Pairing a minibinder with an FeS cluster biogenesis domain

An exposed beta strand poses two chemical problems at once. Its backbone needs hydrogen-bond partners, while the greasy and charged side chains around it need neighbors of suitable shape and polarity. Here a 92-residue minibinder faces such a site on an FeS cluster biogenesis domain-containing protein from the Bacteroidota/Chlorobiota group.

Target sequence: MNKFLPLEITSLALQEIKNIKQNKGIPAEYALRIGIRGGGCSASYLIGFDKPKPSDETYEIEDLQILIDKKHLMYLIDLQVDFEETSEGRGFTFTKKTK

Starting binder: MNYSEQLLKLLEEEFKKLKEKTKKKYNLKDKEIMIEPVPAPYNAGKGTFAGFFYLVIESDNVNDEEYDEIREELYEAIEKAEKKFLELIKNQ

Backbone model:
């Protein structure tokens, strides 16, 4: 049964993630973590490569393994992960979509 | 220096401290550990992220439980860098 990823990763972000994994030589057992950190009013999103832990839900998109801690799932629904290069800098962005 | 560069610099400082502490504690070589931030554009009001982006430790000296502890220290390092960043831009 395929799990449905609860958030969107744009094609540009996905390509950049794959490029980073290859260029940095990230070992196969490390996967992309998308999560949330902090508490109360000041929560921030996080993205990076680390090892799975027992509380993670695991997803796959285009052969990329994605880890989301189960306790974070409800806060990540409808999130869009994109990648930008601007005069302000380059990197990943996180935007909540509201209907 | 723009806001994204300021945040990245603070993250690099905190990640470097954690990397050196971890190397010393577990007797790791440089090639066995990667703790590095990924740059992100800062955009006030859009939930700009700051996270650990490479937590790679390839050594028999670090077991799964110890790796999990280091991950939590990385979260604390990120929080510390973000707090310093927010204090800096508050005065600008």
């Amino acid at each position: 049964m395929n799990k449905f990823l609860p958030l969107e990763i744009t094609s540009l972000a996905l390509q950049e993630i794959k490029n980073i994994k290859q260029n940095k030589g990230i070992p196969a057992e490390y996967a992309l973590r998308i999560g949330i950190r902090g508490g109360g009013c000041s929560a921030s999103y996080l993205i990076g490569f680390d090892k799975p832990k027992p509380s993670d839900e695991t997803y796959e998109i285009e052969d990329l393994q994605i880890l989301i801690d189960k306790k974070h799932l409800m806060y990540l629904i409808d999130l869009q992960v994109d990648f930008e290069e601007t005069s302000e800098g380059r990197g990943f962005t996180f935007t909540k979509k509201t209907k | 220096m723009n806001y994204s560069e300021q945040l990245l610099k603070l993250l690099e400082e905190e990640f470097k401290k954690l990397k050196e502490k971890t190397k010393k504690k577990y007797n790791l070589k440089d090639k066995e550990i990667m703790i590095e931030p990924v740059p992100a554009p800062y955009n006030a009001g859009k939930g700009t992220f700051a996270g650990f982006f490479y937590l790679v430790i390839e050594s028999d000296n670090v077991n799964d439980e110890e790796y999990d502890e280091i991950r939590e220290e990385l979260y604390e390092a990120i929080e510390k860098a973000e707090k310093k960043f927010l204090e800096l831009i508050k005065n600008q």

All structures and effects here come from computer prediction, and none is measured in a lab. Each mutant is built from and compared with the working design, the best binder so far. Changes always refer to binder residues.

What do Y42F and A50L do to the starting binder?

Result: Predicted binding is unchanged. Leu50, on the binder's second strand, reaches target Phe92 and Phe94, while Phe42, on the first, only grazes target Arg90. The added nonpolar contact brings no net gain, so neither change is kept.

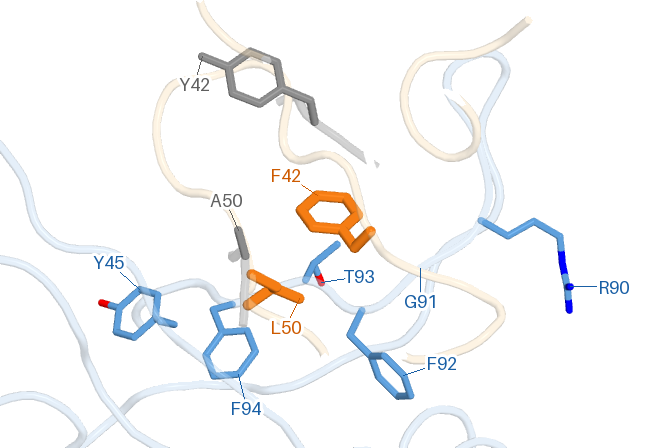
A50L and Y42F appear near target Tyr45, Arg90, Phe92 and Phe94, with old side chains gray, new ones orange and target residues blue. Dashes in these pictures mark polar contacts in a single prediction; the description keeps to bonds found in a majority of the models.

How does a mutant with K46Y, E58K and E82T fare?

Result: It leaves predicted binding unchanged. In a binder loop, Lys58 removes a like-charge pairing with target Glu29 but gives up a hydrogen bond to target Tyr30. Binder Arg71 also loses its salt bridge to target Asp50, so gains and losses may cancel.

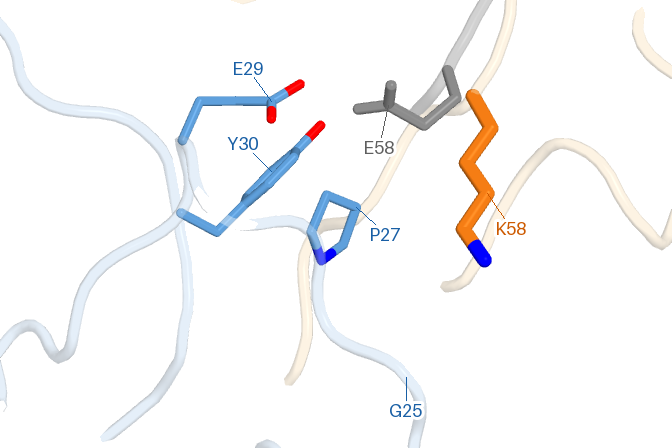
E58K is shown with target Pro27, Glu29 and Tyr30.

What about V38I with I78N?

Result: Predicted binding remains unchanged. The longer Ile38 reaches from the binder's first strand to target Phe92, while Asn78, in its second helix, loses only a faint contact with target Arg37.

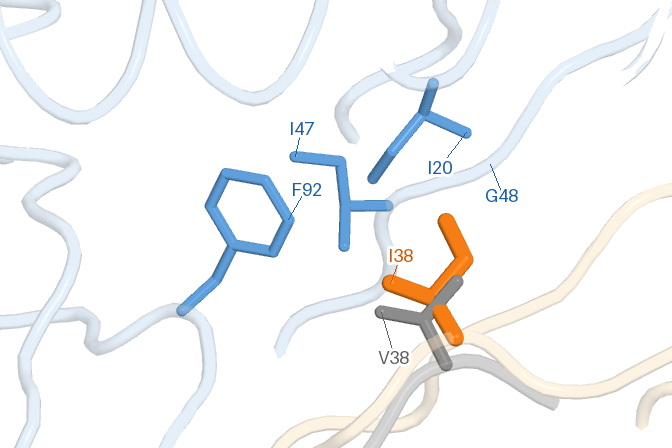
V38I is shown with target Ile20, Ile47 and Phe92.

What follows from P39Y and E82R?

Result: Predicted binding is improved, and this becomes the working design. Binder Pro39 only skims the target, whereas Tyr39 lies against target Phe83, Arg90, Gly91 and Phe92 and hydrogen-bonds to Glu16. A ring with a polar tip plausibly suits this mixed patch. Binder Arg82 hardly meets the target, though the two changes are not tested separately.

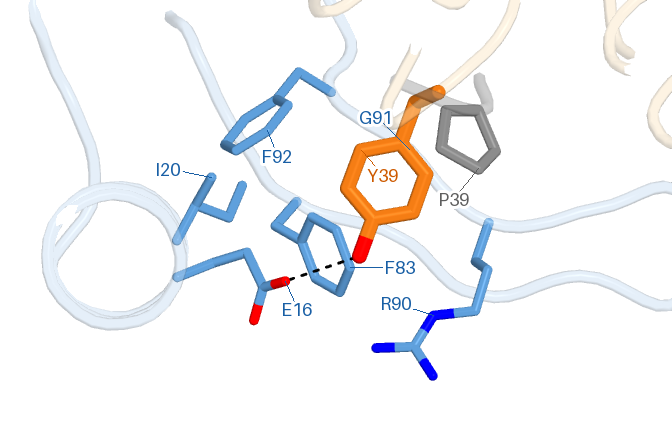
P39Y is shown with target Glu16, Phe83, Arg90 and Phe92.

Do A50L and R71K make a difference?

Result: Predicted binding is unchanged. Binder Leu50 meets target Ser44 in place of Tyr45, Phe92 and Phe94. In the binder's second helix, Lys71 loses arginine's hydrogen bond to the target Lys51 backbone but preserves the salt bridge to Asp50.

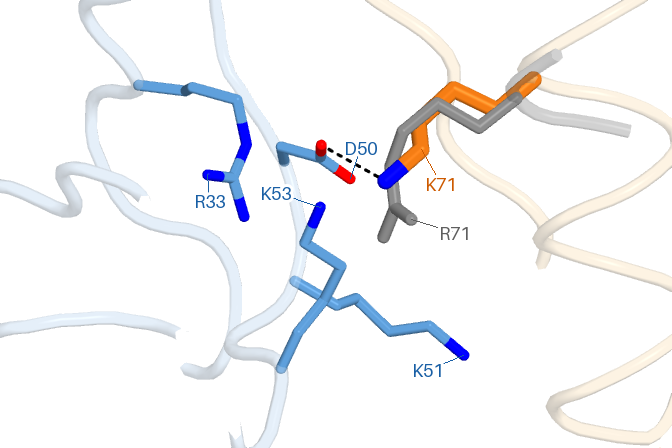
R71K appears beside target Arg33, Asp50, Lys51 and Lys53.

What happens with G51W and L55W in the second strand?

Result: The pair reduces predicted binding. Trp51 adds a backbone hydrogen bond to target Tyr45 and touches Leu46, and Trp55 meets target Asp50. However, binder Tyr67 loses contact with target Tyr30. Accommodating two bulky rings may disturb nearby packing.

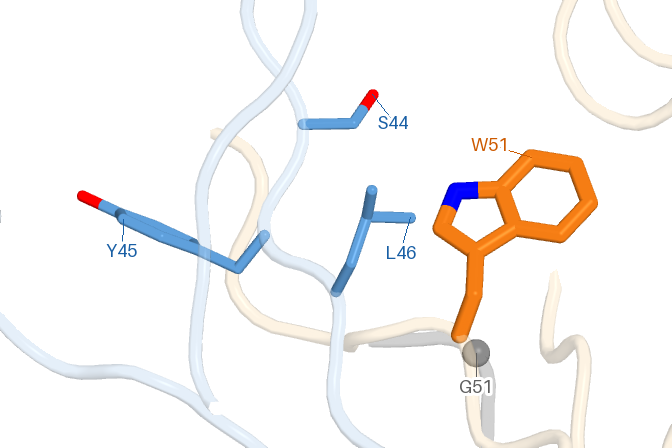
G51W is shown with target Ser44, Tyr45 and Leu46.

How do P41R, G51V and F53Y fare together?

Result: Predicted binding is greatly improved, and all three enter the working design. Where proline has no stable contact, binder Arg41 forms a salt bridge with target Glu84 and a hydrogen bond to the Gly89 backbone. Val51 extends the backbone pairing to target Tyr45, consistent with valine's preference for strands. Tyr53 adds a hydrogen bond to target Asp50. Any of these could contribute.

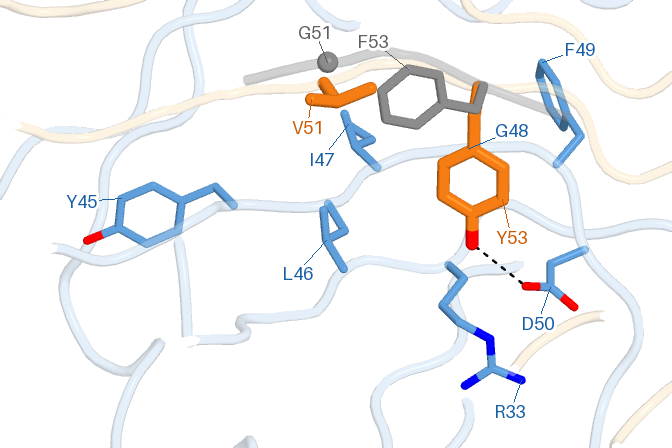
F53Y and G51V appear along target Tyr45 through Asp50.

What is the effect of Y39R, R41E and V51A?

Result: Predicted binding is sharply reduced. Binder Arg39 gains a salt bridge to target Glu16 but loses some of the ring's packing and sits near the like charge of target Arg90. Glu41 cannot pair with target Glu84, while Ala51 keeps its backbone bonds. Poorer packing and mismatched charge are plausible causes.

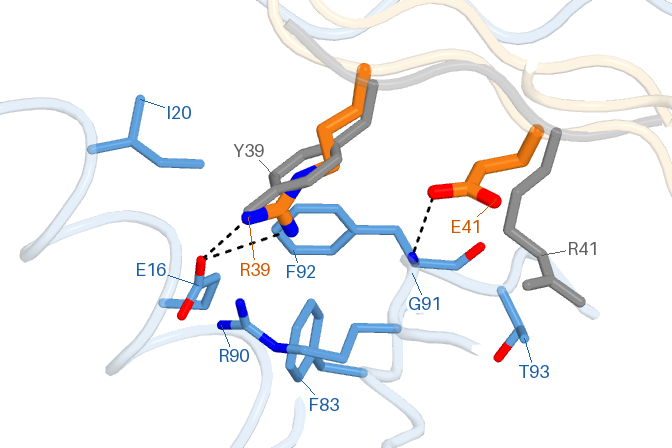
Y39R and R41E are shown with target Glu16, Phe83, Arg90 and Phe92.

What about F52V, Y53S and I57M?

Result: This mutant has greatly reduced predicted binding. Binder Phe52 nestles among target Ile20, Leu32, Ile47, Gly48, Phe49 and Phe92, but valine reaches only Ile47 and Phe92, probably underfilling this hydrophobic pocket. Binder Ser53 also sheds tyrosine's side-chain contacts, although the backbone bonds at 53 and 57 survive.

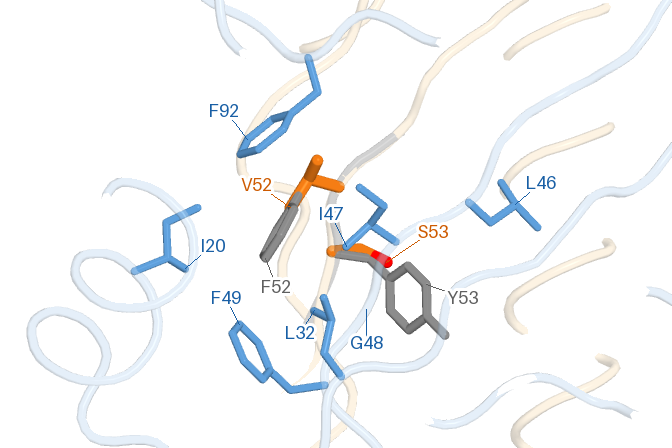
F52V and Y53S appear with target Ile20, Leu32, Ile47, Phe49 and Phe92.

How does the binder respond to F52L, Y54F and I57L?

Result: Predicted binding is reduced. Binder Phe54 and Leu57 retain their predecessors' contacts, whereas Leu52 holds only target Ile47 and Phe92. This suggests that the pocket needs phenylalanine's shape as well as its greasiness.

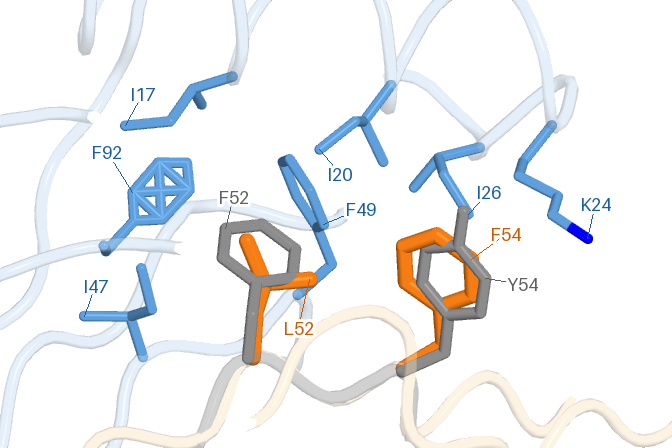
F52L and Y54F are shown with target Ile20, Lys24, Ile47 and Phe92.

What do R71K and I78K do in the second helix?

Result: They leave predicted binding unchanged. Binder Lys71 still touches target Asp50, but without the salt bridge. Lys78 maintains contact with target Leu46 and adds a hydrogen bond to Ser44, perhaps compensating.

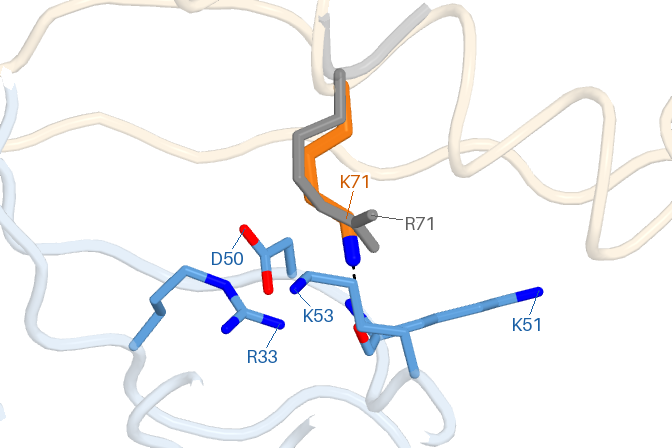
R71K is shown with target Arg33, Asp50, Lys51 and Lys53.

What comes of A50L, F52W and Y67N?

Result: Predicted binding is strongly reduced. Binder Trp52 still occupies the pocket and Leu50 gains aromatic neighbors, but the short Asn67 largely loses tyrosine's hold on target Tyr30, Asp50 and Lys51. Binder Tyr39 also loses its hydrogen bond to target Glu16. Lost helix contacts, an oversized pocket residue or both may be responsible.

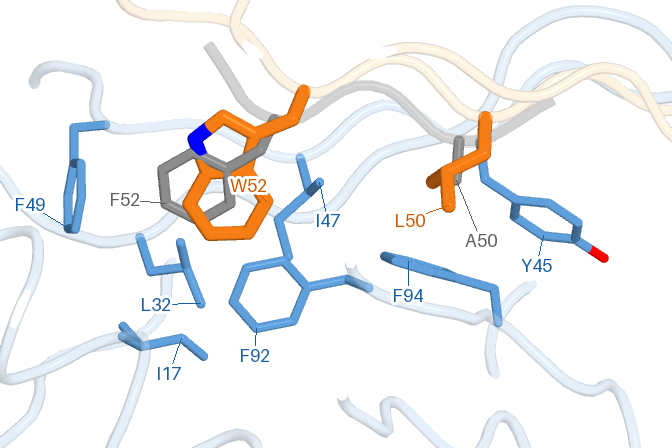
F52W and A50L appear with target Ile17, Tyr45, Phe92 and Phe94.

Do F49Y and D68R matter?

Result: Predicted binding is unchanged. Like phenylalanine, binder Tyr49 pairs with target Ala43 and Tyr45 through its backbone, which an added hydroxyl need not disturb. Binder Arg68 finds no lasting partner on the target.

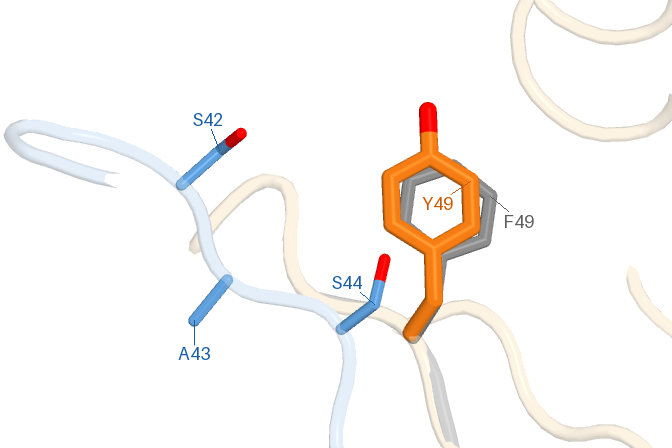
F49Y is shown with target Ser42, Ala43 and Ser44.

What happens when F52W accompanies L55P?

Result: Predicted binding is greatly reduced. Binder Trp52 keeps the pocket contacts and adds target Ile17, but Pro55 loses the backbone hydrogen bond to target Phe49. Proline lacks an amide hydrogen and fits strands poorly, making it a likely cause, though tryptophan may share the blame.

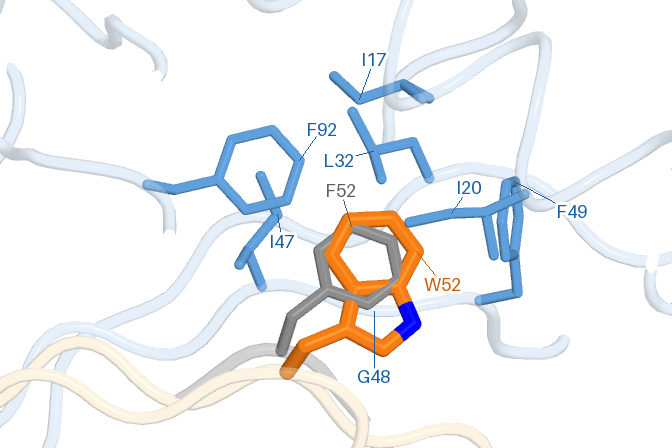
F52W appears among target Ile17, Ile20, Leu32, Phe49 and Phe92.

How do V38M and Y54I fare?

Result: The pair improves predicted binding and joins the working design. Binder Met38 reaches target Ile20 and Lys24, where valine has no stable contact. The smaller Ile54 keeps target Lys24 and Ile26 but releases Ile20 and Phe49, and binder Glu36 gains a salt bridge to target Lys24. The two new side chains may share this surface more comfortably.

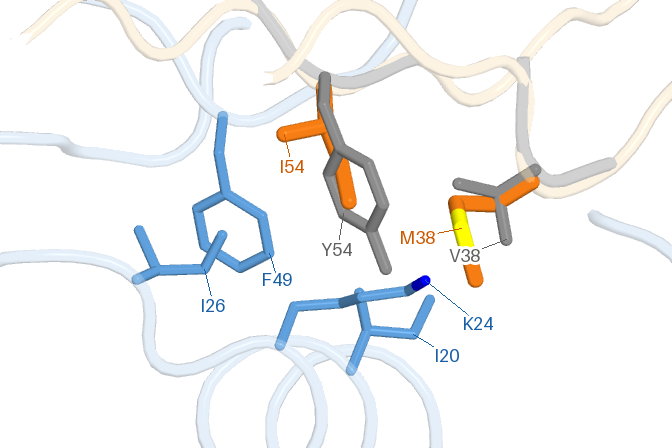
Y54I and V38M are shown with target Ile20, Lys24, Ile26 and Phe49.

What is the effect of R41L and V56L?

Result: Predicted binding stays unchanged. Binder Leu41 loses the salt bridge but still lies along target Gly89 to Gly91, while Leu56 adds contact with target Ile26. The bridge to target Glu84 thus seems dispensable in this setting.

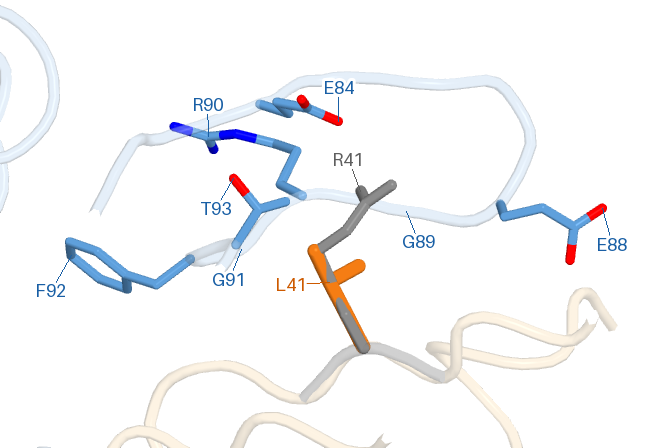
R41L is shown with target Glu84, Gly89, Arg90 and Gly91.

What follows from Y39K, V51K and R71L?

Result: Predicted binding is sharply reduced. Binder Lys39 loses tyrosine's hydrogen bonds and brings positive charge near target Arg90. Lys51 loses backbone pairing with target Tyr45 and Ile47, and Leu71 cannot form a salt bridge with target Asp50. The cost may be spread across all three.

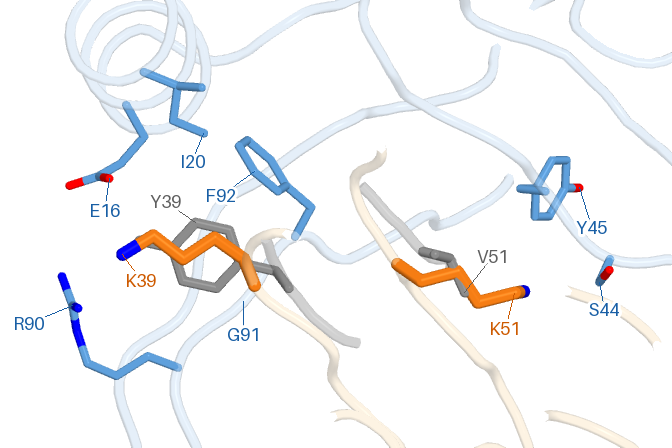
Y39K and V51K appear with target Glu16, Tyr45, Arg90 and Phe92.

What do E36Q, Y53K and L55F do?

Result: Predicted binding is unchanged. Binder Gln36 gives up the salt bridge to target Lys24 and Lys53 loses tyrosine's side-chain contacts, yet positions 53 and 55 keep their backbone pairing. A new salt bridge from binder Asp64 to target Lys51 may offset the losses.

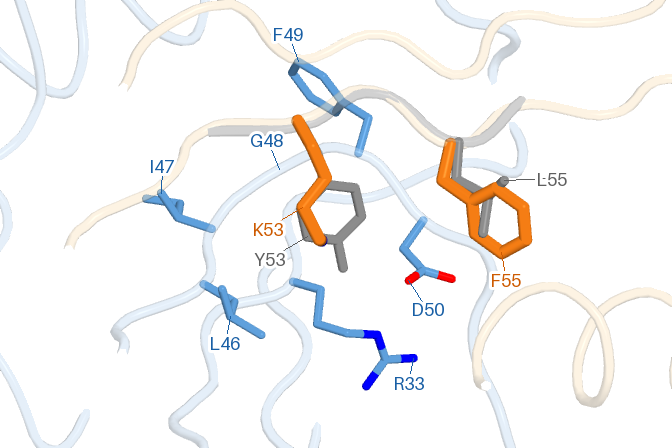
Y53K and L55F appear along target Leu46 through Asp50.

Which design ranks highest overall?

It carries V38M, P39Y, P41R, G51V, F53Y, Y54I and E82R. Its interface is confidently modelled, and predicted binding is greatly improved over the start.

Final binder: MNYSEQLLKLLEEEFKKLKEKTKKKYNLKDKEIMIEPMYARYNAGKGTFAVFYILVIESDNVNDEEYDEIREELYEAIEKARKKFLELIKNQ

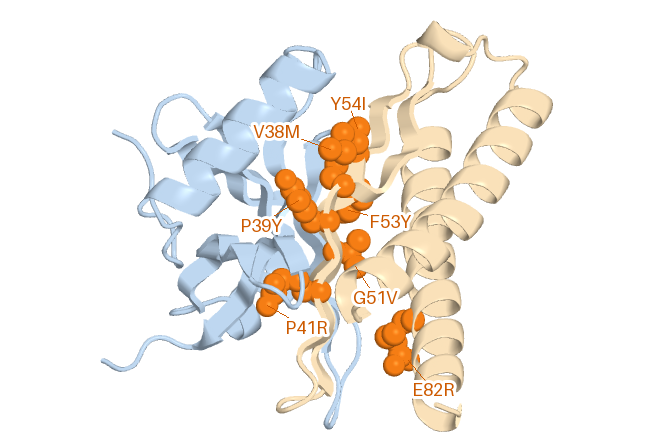
The final complex shows the target in pale blue, the binder in pale orange and side chains that differ from the start as orange spheres.

What does this target want from a binder?

The predictions favor a binder strand whose residues 49, 51, 53 and 55 pair with the target backbone from Ala43 to Phe49. Valine suits binder position 51, and phenylalanine at 52 fills the hydrophobic pocket. They also favor tyrosine at 39, offering both a ring and a hydrogen bond to target Glu16, and methionine at 38 together with isoleucine at 54 beside target Lys24. Binder Tyr67 appears worth keeping against target Tyr30, Asp50 and Lys51.

There is more latitude at binder positions 41 (arginine or leucine), 53 (tyrosine or lysine) and 71 (arginine or lysine). The predictions disfavor mutants with positive charge at 39, glutamate at 41, tryptophan or lysine at 51, smaller or larger residues at 52, or proline or tryptophan at 55. Because the changes come in groups, each single-position preference remains an inference.